Mutating a minibinder against an anticodon-binding domain protein

The target is an aminoacyl-tRNA synthetase class I anticodon-binding domain-containing protein from a Candidatus Aminicenantes bacterium, possibly just one domain of it: MLPYVREELKNSGLWVDEFENKQRKWFSRLVGLLKQRNRRITDFTPRARPFLSDDYPMEEEAVSKYLKDERLKLLLPKLIQDFSECGDFTAEKVETIIRKRAEKEGVKAALFIHALRVIVLGMKVSPGIFEVLELIGRRKTIKRVQAYFEMQ

The starting design is a 90-residue minibinder: MKMSEEQAKEALSSFGLDEKDVEKYRIVDIESLEVLFLPNGDVDVEIYMRSRDSGFGLLSYYAEMPEKEFEEILKKFPELKPLIRVRKGR

Predicted starting complex, target first:
């Protein structure tokens, strides 16, 4: 574990000791997903926040562009029901589930992919969304979708 | 052979990621396109991009369009062709 990441997260109130033991593999995947070539370590915390907390910013333009499609009210509840019923919540299974629901409803998978990205991360562009959803996890993904529509 | 930052911005706009987003995320080039051909005649294009910033490895954006529209984009931006990776169907 890089000591700089630990100190940065402690200063932001996002560090838990389990990142060095019980959740070490998960945290290593998060660090690997968020690192890039020649990056500054101080950029880590803002990008990690949605993975570590339910308190993260939602970009207004992202919400306006991708979360106002009227079809989402009817279709996202069906999709998160599919998530709740699936076996392992892996990137591959999540992608398959999204594509099958889109096909069944006659919509583009991009409708769901854009909406989920904004709901779980608050932004339009991210690392690969299916790995993001795997790391966020089933329960948080469902909770964040439900919370968004309760605020409507 | 290589796309300039300005060419990448124009190509991304054709996929639906406009100039404001490119500037916000400080995107500097397109690394690759993962293309999945769908049975209904559309294509899914996952565009992988590099950013001058930040806490991310590669950034991605999704576009889904008729195959004919994708072909028109490739005619306009032939520099994208070597970046294409066709995914196996699932």
């Amino acid at each position: 574990m890089l000591p700089y990441v630990r100190e940065e997260l402690k200063n932001s109130g996002l560090w838990v000791d389990e990142f060095e033991n019980k959740q070490r593999k998960w945290f290593s995947r998060l660090v690997g997903l968020l690192k890039q070539r020649n990056r500054r370590i101080t950029d880590f915390t803002p990008r990690a926040r949605p993975f570590l907390s339910d308190d993260y910013p939602m970009e207004e333009e992202a919400v306006s562009k991708y979360l106002k499609d009227e079809r989402l009210k009817l279709l996202l509840p069906k999709l998160i029901q599919d998530f709740s019923e699936c076996g392992d919540f892996t990137a591959e299974k999540v992608e398959t589930i999204i594509r099958k629901r889109a096909e069944k409803e006659g919509v583009k998978a991009a409708l769901f992919i854009h909406a989920l990205r904004v709901i779980v991360l608050g932004m339009k562009v991210s690392p690969g969304i299916f790995e993001v959803l795997e790391l966020i996890g089933r329960r948080k993904t469902i909770k964040r979708v439900q919370a968004y529509f309760e605020m409507q | 052979m290589k796309m300039s930052e300005e060419q990448a911005k124009e190509a991304l706009s054709s996929f639906g990621l406009d100039e404001k987003d490119v500037e916000k995320y400080r995107i500097v080039d397109i690394e690759s396109l993962e293309v999945l051909f769908l049975p209904n005649g559309d294509v899914d294009v996952e565009i992988y991009m590099r950013s001058r910033d930040s806490g991310f490895g590669l950034l991605s954006y999704y576009a889904e369009m008729p195959e004919k529209e994708f072909e028109e984009i490739l005619k306009k931006f032939p520099e994208l062709k070597p970046l294409i990776r066709v995914r196996k169907g699932r």

The site spans target helices bearing R47, E61, Y66, E95, R99, I113 and H114, along with nearby loops, including one running from M123 to G128. The binder meets it mainly with its second helix and third strand. All structures and outcomes here come from a structural model, so they are plausible predictions that no experiment has checked. Each round mutates the baseline, the best binder so far.

Round 1. What happens with D to Y at position 21 and M to W at position 65? In the binder's second helix, D21 forms a salt bridge with target K124 but lies near the like-charged target E61. M65, in the third strand, only grazes target K108. Prediction: The pair is inferior by the score, and the model cannot place the binder with confidence. The lost salt bridge or the added bulk could be responsible. The baseline stays.

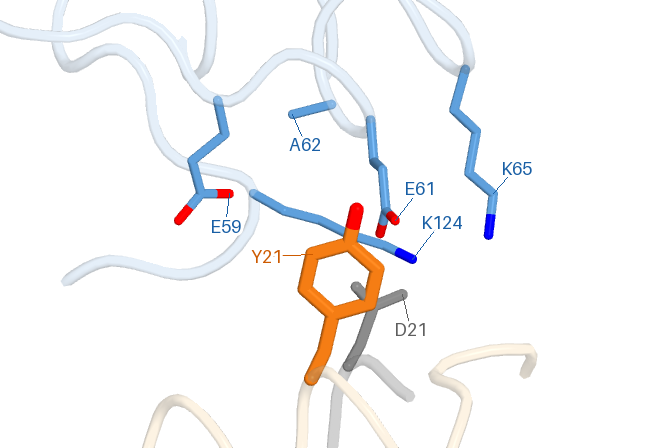
D to Y at position 21 beside target E61, K65 and K124, with the old side chain gray, the new one orange and target residues blue. Throughout, dashed lines are the polar contacts of just the one model drawn; the description keeps to bonds found in a majority of the models.

Round 2. How does the binder fare with S to A at position 51 and G to V at position 55? S51, in the second strand, has no stable target contact, while the loop residue G55 brushes target L34, K35, Q36, D43 and R47. Prediction: The modelled interaction gets weaker, and both mutations are dropped. A51 still has no lasting partner, V55 rests on target R39 and R40, and binder K20 loses its salt bridge to target E61. Valine may reshape a loop that needs glycine's flexibility, though neither mutation is tested alone.

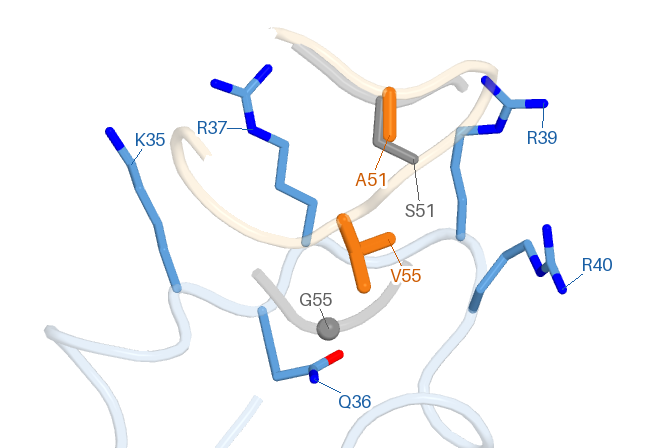
G to V at position 55 and S to A at position 51 near target K35, Q36, R37, R39 and R40, with the old binder laid onto the new pose.

Round 3. What does Y to L at position 61 do? This third-strand tyrosine hydrogen-bonds to target Y66 and lies against target H114. Prediction: The design is predicted to bind worse and is set aside. L61 makes only glancing contact with target H114 and R117, although the backbone of binder S60 gains a hydrogen bond to R117. Leucine may fit this spot poorly, which need not mean that only tyrosine will do.

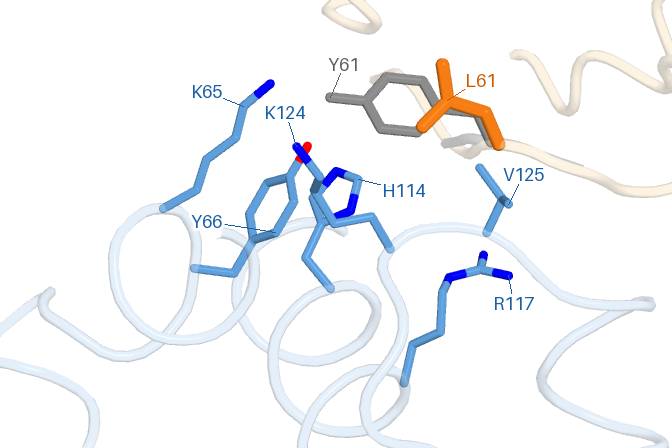
Y to L at position 61, with target Y66, H114, R117 and V125.

Round 4. What follows from E to V at position 64? Binder E64, also in the third strand, rests on target K108, bonds to it through its own backbone, and hydrogen-bonds to the backbone of target A109 and A110. Prediction: The predicted effect is negative, so E64 stays. V64 keeps only the packing against K108. A carboxylate can accept hydrogen bonds from exposed backbone amides and valine's side chain cannot, which probably explains the decline.

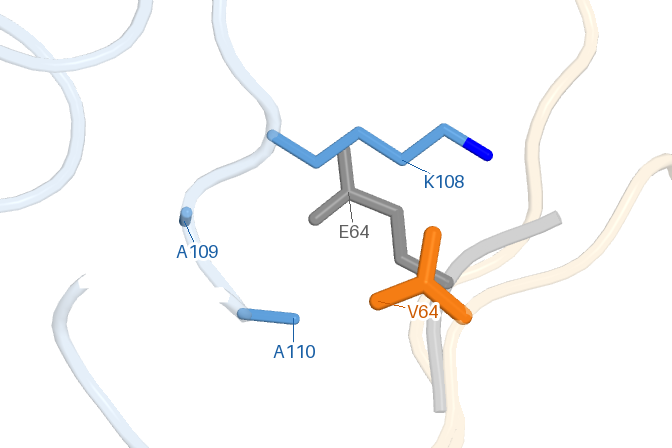
E to V at position 64, with target K108, A109 and A110.

Round 5. What about S to K at position 51 with S to V at position 60? Binder S51 has no regular partner, whereas S60, in the third strand, hydrogen-bonds to the backbone of target S126 through both its backbone and its side chain. Prediction: This design is far inferior by the score, has no reliable pose, and is discarded. Valine lacks serine's hydroxyl, and lysine adds positive charge facing an already basic site, so either could contribute.

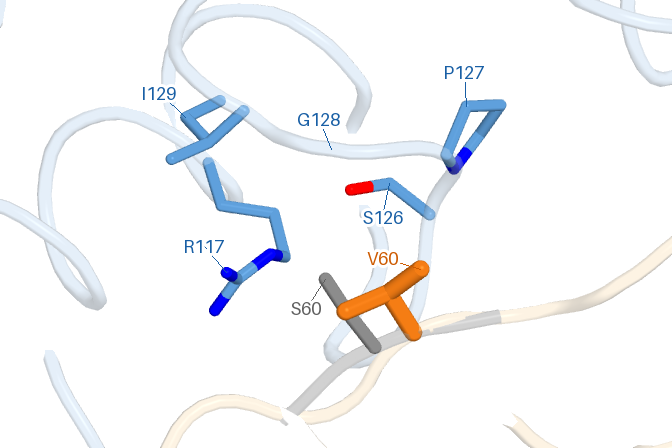
S to V at position 60, with target R117, S126, P127 and G128.

Round 6. How does Y to R at position 25 turn out? From the binder's second helix, Y25 lies across target M123 and V125 and hydrogen-bonds to target E59 and the backbone of target K124. Prediction: The modelled interaction gets much weaker, with no dependable placement, and Y25 is retained. Arginine could in principle pair with E59, but it probably cannot replace a ring that covers nonpolar side chains while positioning a hydroxyl.

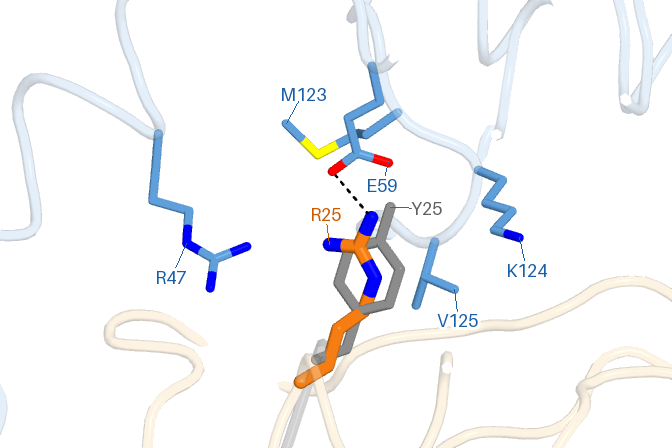
Y to R at position 25, with target E59, M123, K124 and V125.

Round 7. What is the effect of D to S at position 44? Binder D44, in the second strand, forms a salt bridge with target R99. Prediction: The design is predicted to bind far better and becomes the baseline. S44 holds R99 with a hydrogen bond instead. That exchange does not by itself explain so large a gain. One possibility is that a small neutral side chain costs less to shield from water than a charged one.

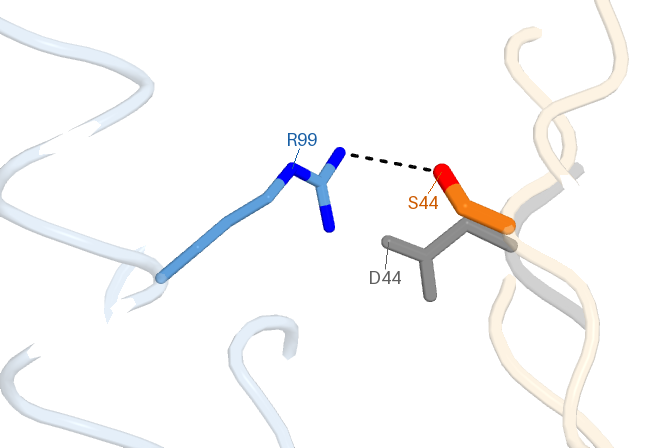
D to S at position 44, with target R99.

Round 8. What if E to V at position 64 is combined with R to M at position 87? Binder E64 bonds to the stretch from target K108 to A110. R87, in a binder loop, forms a salt bridge with target E95 while sitting near the like-charged target R99. Prediction: The predicted effect is strongly negative, the pose is uncertain, and neither mutation is kept. Valine alone was unfavorable on the earlier baseline, and removing the salt bridge may compound the loss.

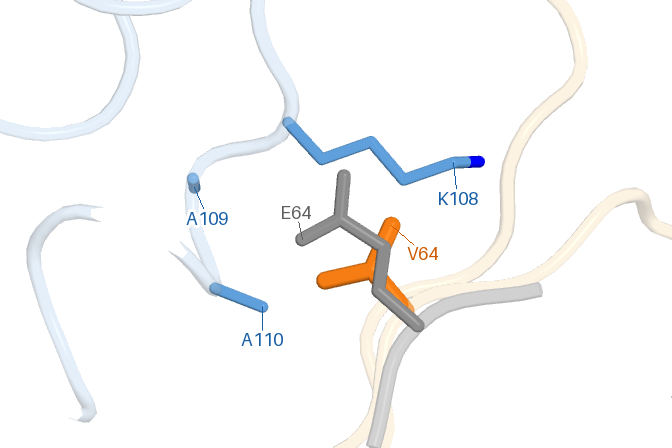
E to V at position 64, with target K108, A109 and A110.

Round 9. How do L to I at position 36 and Y to F at position 62 fare together? L36, in the binder's first strand, leans on target R99. Y62, in the third, hydrogen-bonds to R99, contacts target A110 and I113, and bonds through its backbone to target H114. Prediction: The pair is about level by the score, so the baseline stands. I36 only skims target E95 and R99, while F62 keeps everything except the hydrogen bond to R99. The ring may matter more than its hydroxyl.

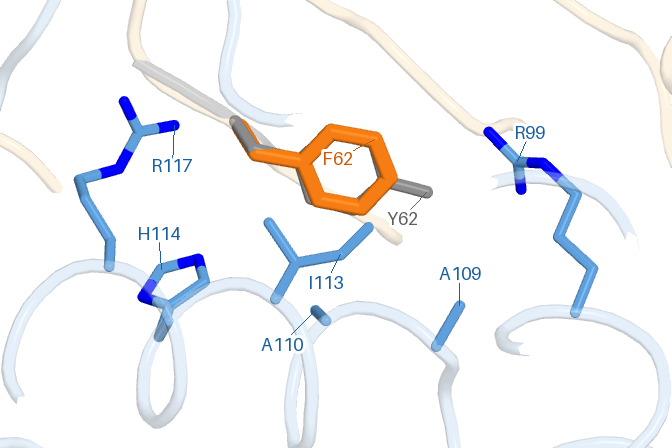
Y to F at position 62, with target R99, A110, I113 and H114.

Round 10. What comes of S to A at position 13 with F to Y at position 56? S13, in the binder's first helix, makes no consistent target contact, and the loop residue F56 sits against target R47. Prediction: The modelled interaction is essentially unchanged, and the pair is not adopted. A13 also lacks a partner, while Y56 touches target R47 and M123. The added hydroxyl makes no hydrogen bond to the target here, which may be why little changes.

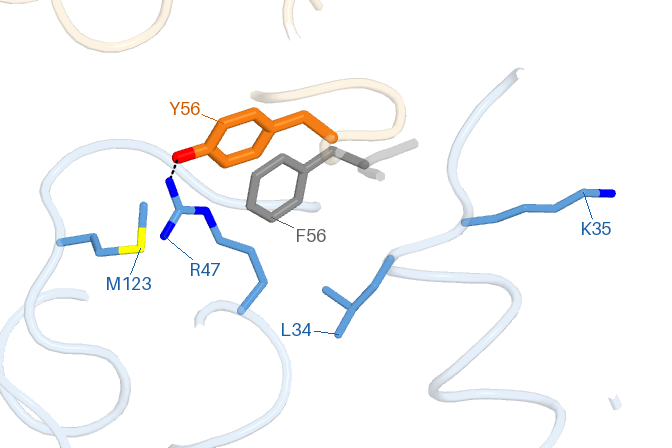
F to Y at position 56, with target L34, K35, R47 and M123.

Round 11. And if S to P at position 54 accompanies F to Y at position 56? In this binder loop, S54 touches and hydrogen-bonds to target R39, and F56 rests on target R47. Prediction: The design is superior by the score, and both mutations join the baseline. P54 nestles against target N38 and makes backbone hydrogen bonds with it and target R37. Y56 contacts target M123 and R47, now with a hydrogen bond to the latter. Since tyrosine brought no gain in round 10, proline may set the loop in a shape that puts the hydroxyl to use, but proline is never tested alone.

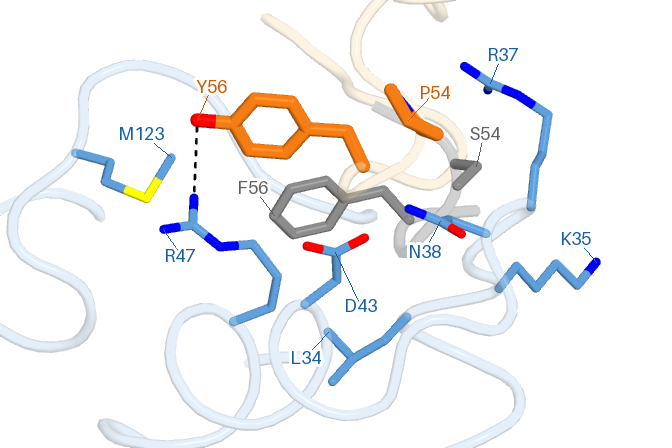
S to P at position 54 and F to Y at position 56, with target R37, N38, R47 and M123.

Round 12. What does G to Y at position 89 do? This glycine, near the binder's C terminus, has no persistent target contact. Prediction: The predicted effect is neutral, and G89 remains. Y89 barely reaches target R99, probably too light a touch to count.

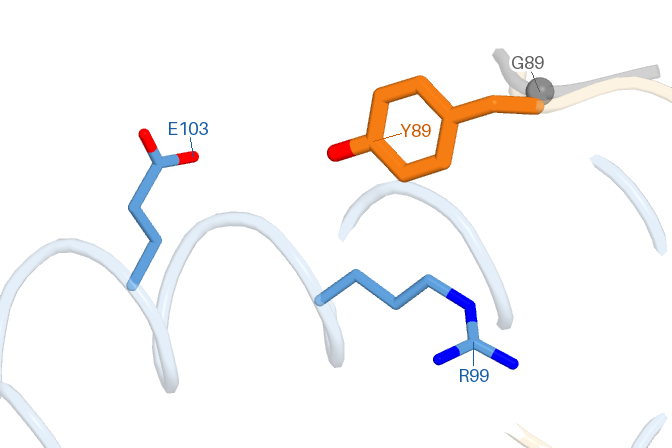
G to Y at position 89, with target R99 and E103.

Round 13. How does Y to F at position 62 behave alone? Binder Y62 still hydrogen-bonds to target R99, contacts target A110 and I113, and has its backbone bond to target H114. Prediction: The design is predicted to bind about as well, so the baseline is unchanged. F62 loses only the bond to R99, and salt bridges appear from binder E64 to R99 and from binder D21 to target K65. The hydroxyl again seems dispensable.

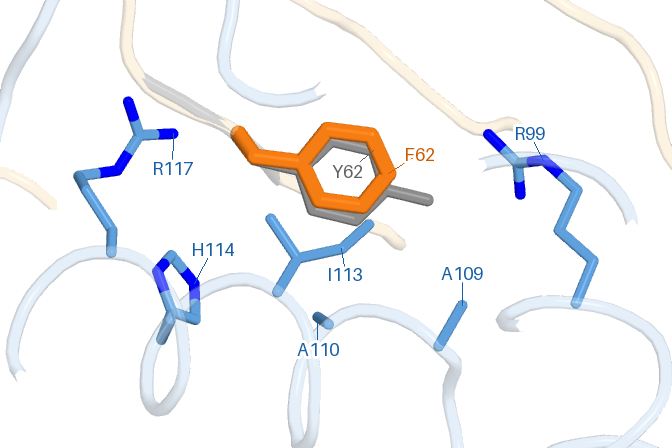
Y to F at position 62, with target R99, A110, I113 and H114.

Round 14. What happens with Y to T at position 61? Binder Y61 now lies against target Y66, H114 and V125 and hydrogen-bonds to Y66. Prediction: The modelled interaction holds roughly steady, and the mutation is not carried forward. T61 only grazes target H114, R117, K124 and V125, while binder D21 gains a salt bridge to target K65. The contacts do not explain why threonine is tolerated when leucine was not. Its branching close to the backbone may suit the strand, or the newer baseline may be more forgiving.

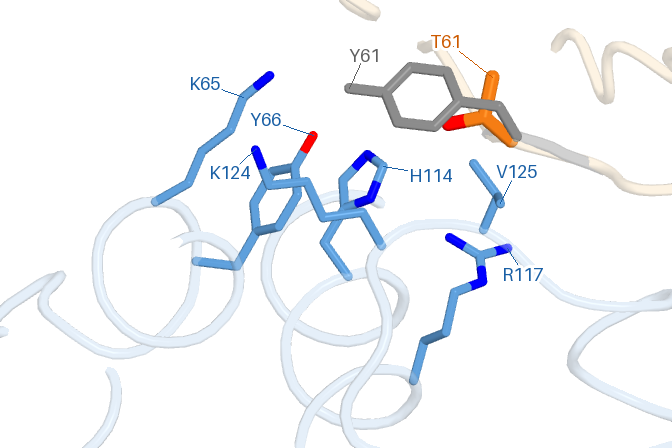
Y to T at position 61, with target Y66, H114, R117, K124 and V125.

Round 15. What is the result of Y to W at position 62? The binder's tyrosine covers target A110 and I113 and bonds to target R99 and H114. Prediction: The design is predicted to bind worse, and Y62 stays. W62 keeps I113 and the backbone bond to H114 and reaches target F130, but loses A110 and R99. Binder D53 also comes close to the like-charged target D43. Because phenylalanine gives up the R99 bond without penalty, the larger ring's fit is the likelier problem.

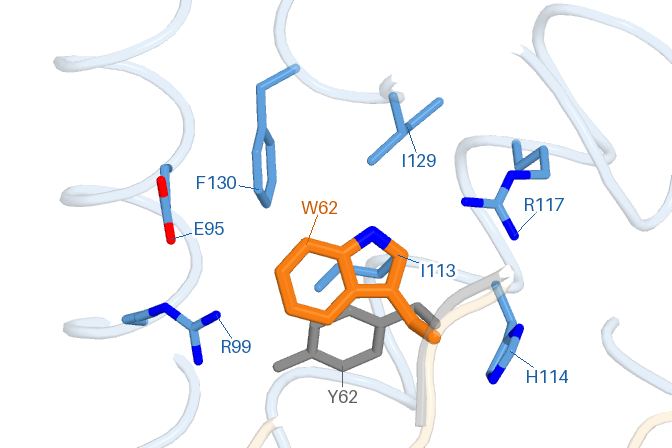
Y to W at position 62, with target R99, I113, H114 and F130.

The best design overall comes from round 11 and carries D to S at position 44, S to P at position 54 and F to Y at position 56. It is far superior to the start by the score, and its interface is modelled with confidence: MKMSEEQAKEALSSFGLDEKDVEKYRIVDIESLEVLFLPNGDVSVEIYMRSRDPGYGLLSYYAEMPEKEFEEILKKFPELKPLIRVRKGR

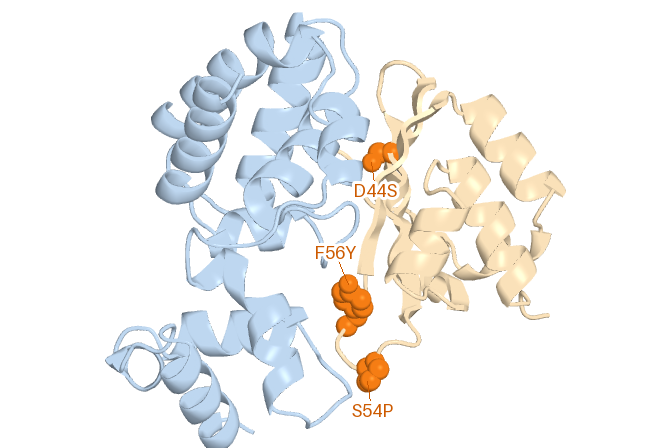
The whole final complex, with the target pale blue, the binder pale orange and the side chains that differ from the start as orange spheres.

For this target, the predictions favor tyrosine at binder position 25 over target M123 and V125, glutamate at 64 facing the backbone of target A109 and A110, and a single aromatic ring at 62 against target I113. They prefer serine to aspartate at 44, beside target R99, and favor proline at 54 together with tyrosine at 56, near target R37, N38 and R47. Position 61 accepts tyrosine or, on the later baseline, threonine.

Binder D21, G55, S60 and R87 look worth keeping, although each was changed only alongside another mutation. The predictions argue against arginine at 25, leucine at 61, tryptophan at 62 and valine at 64.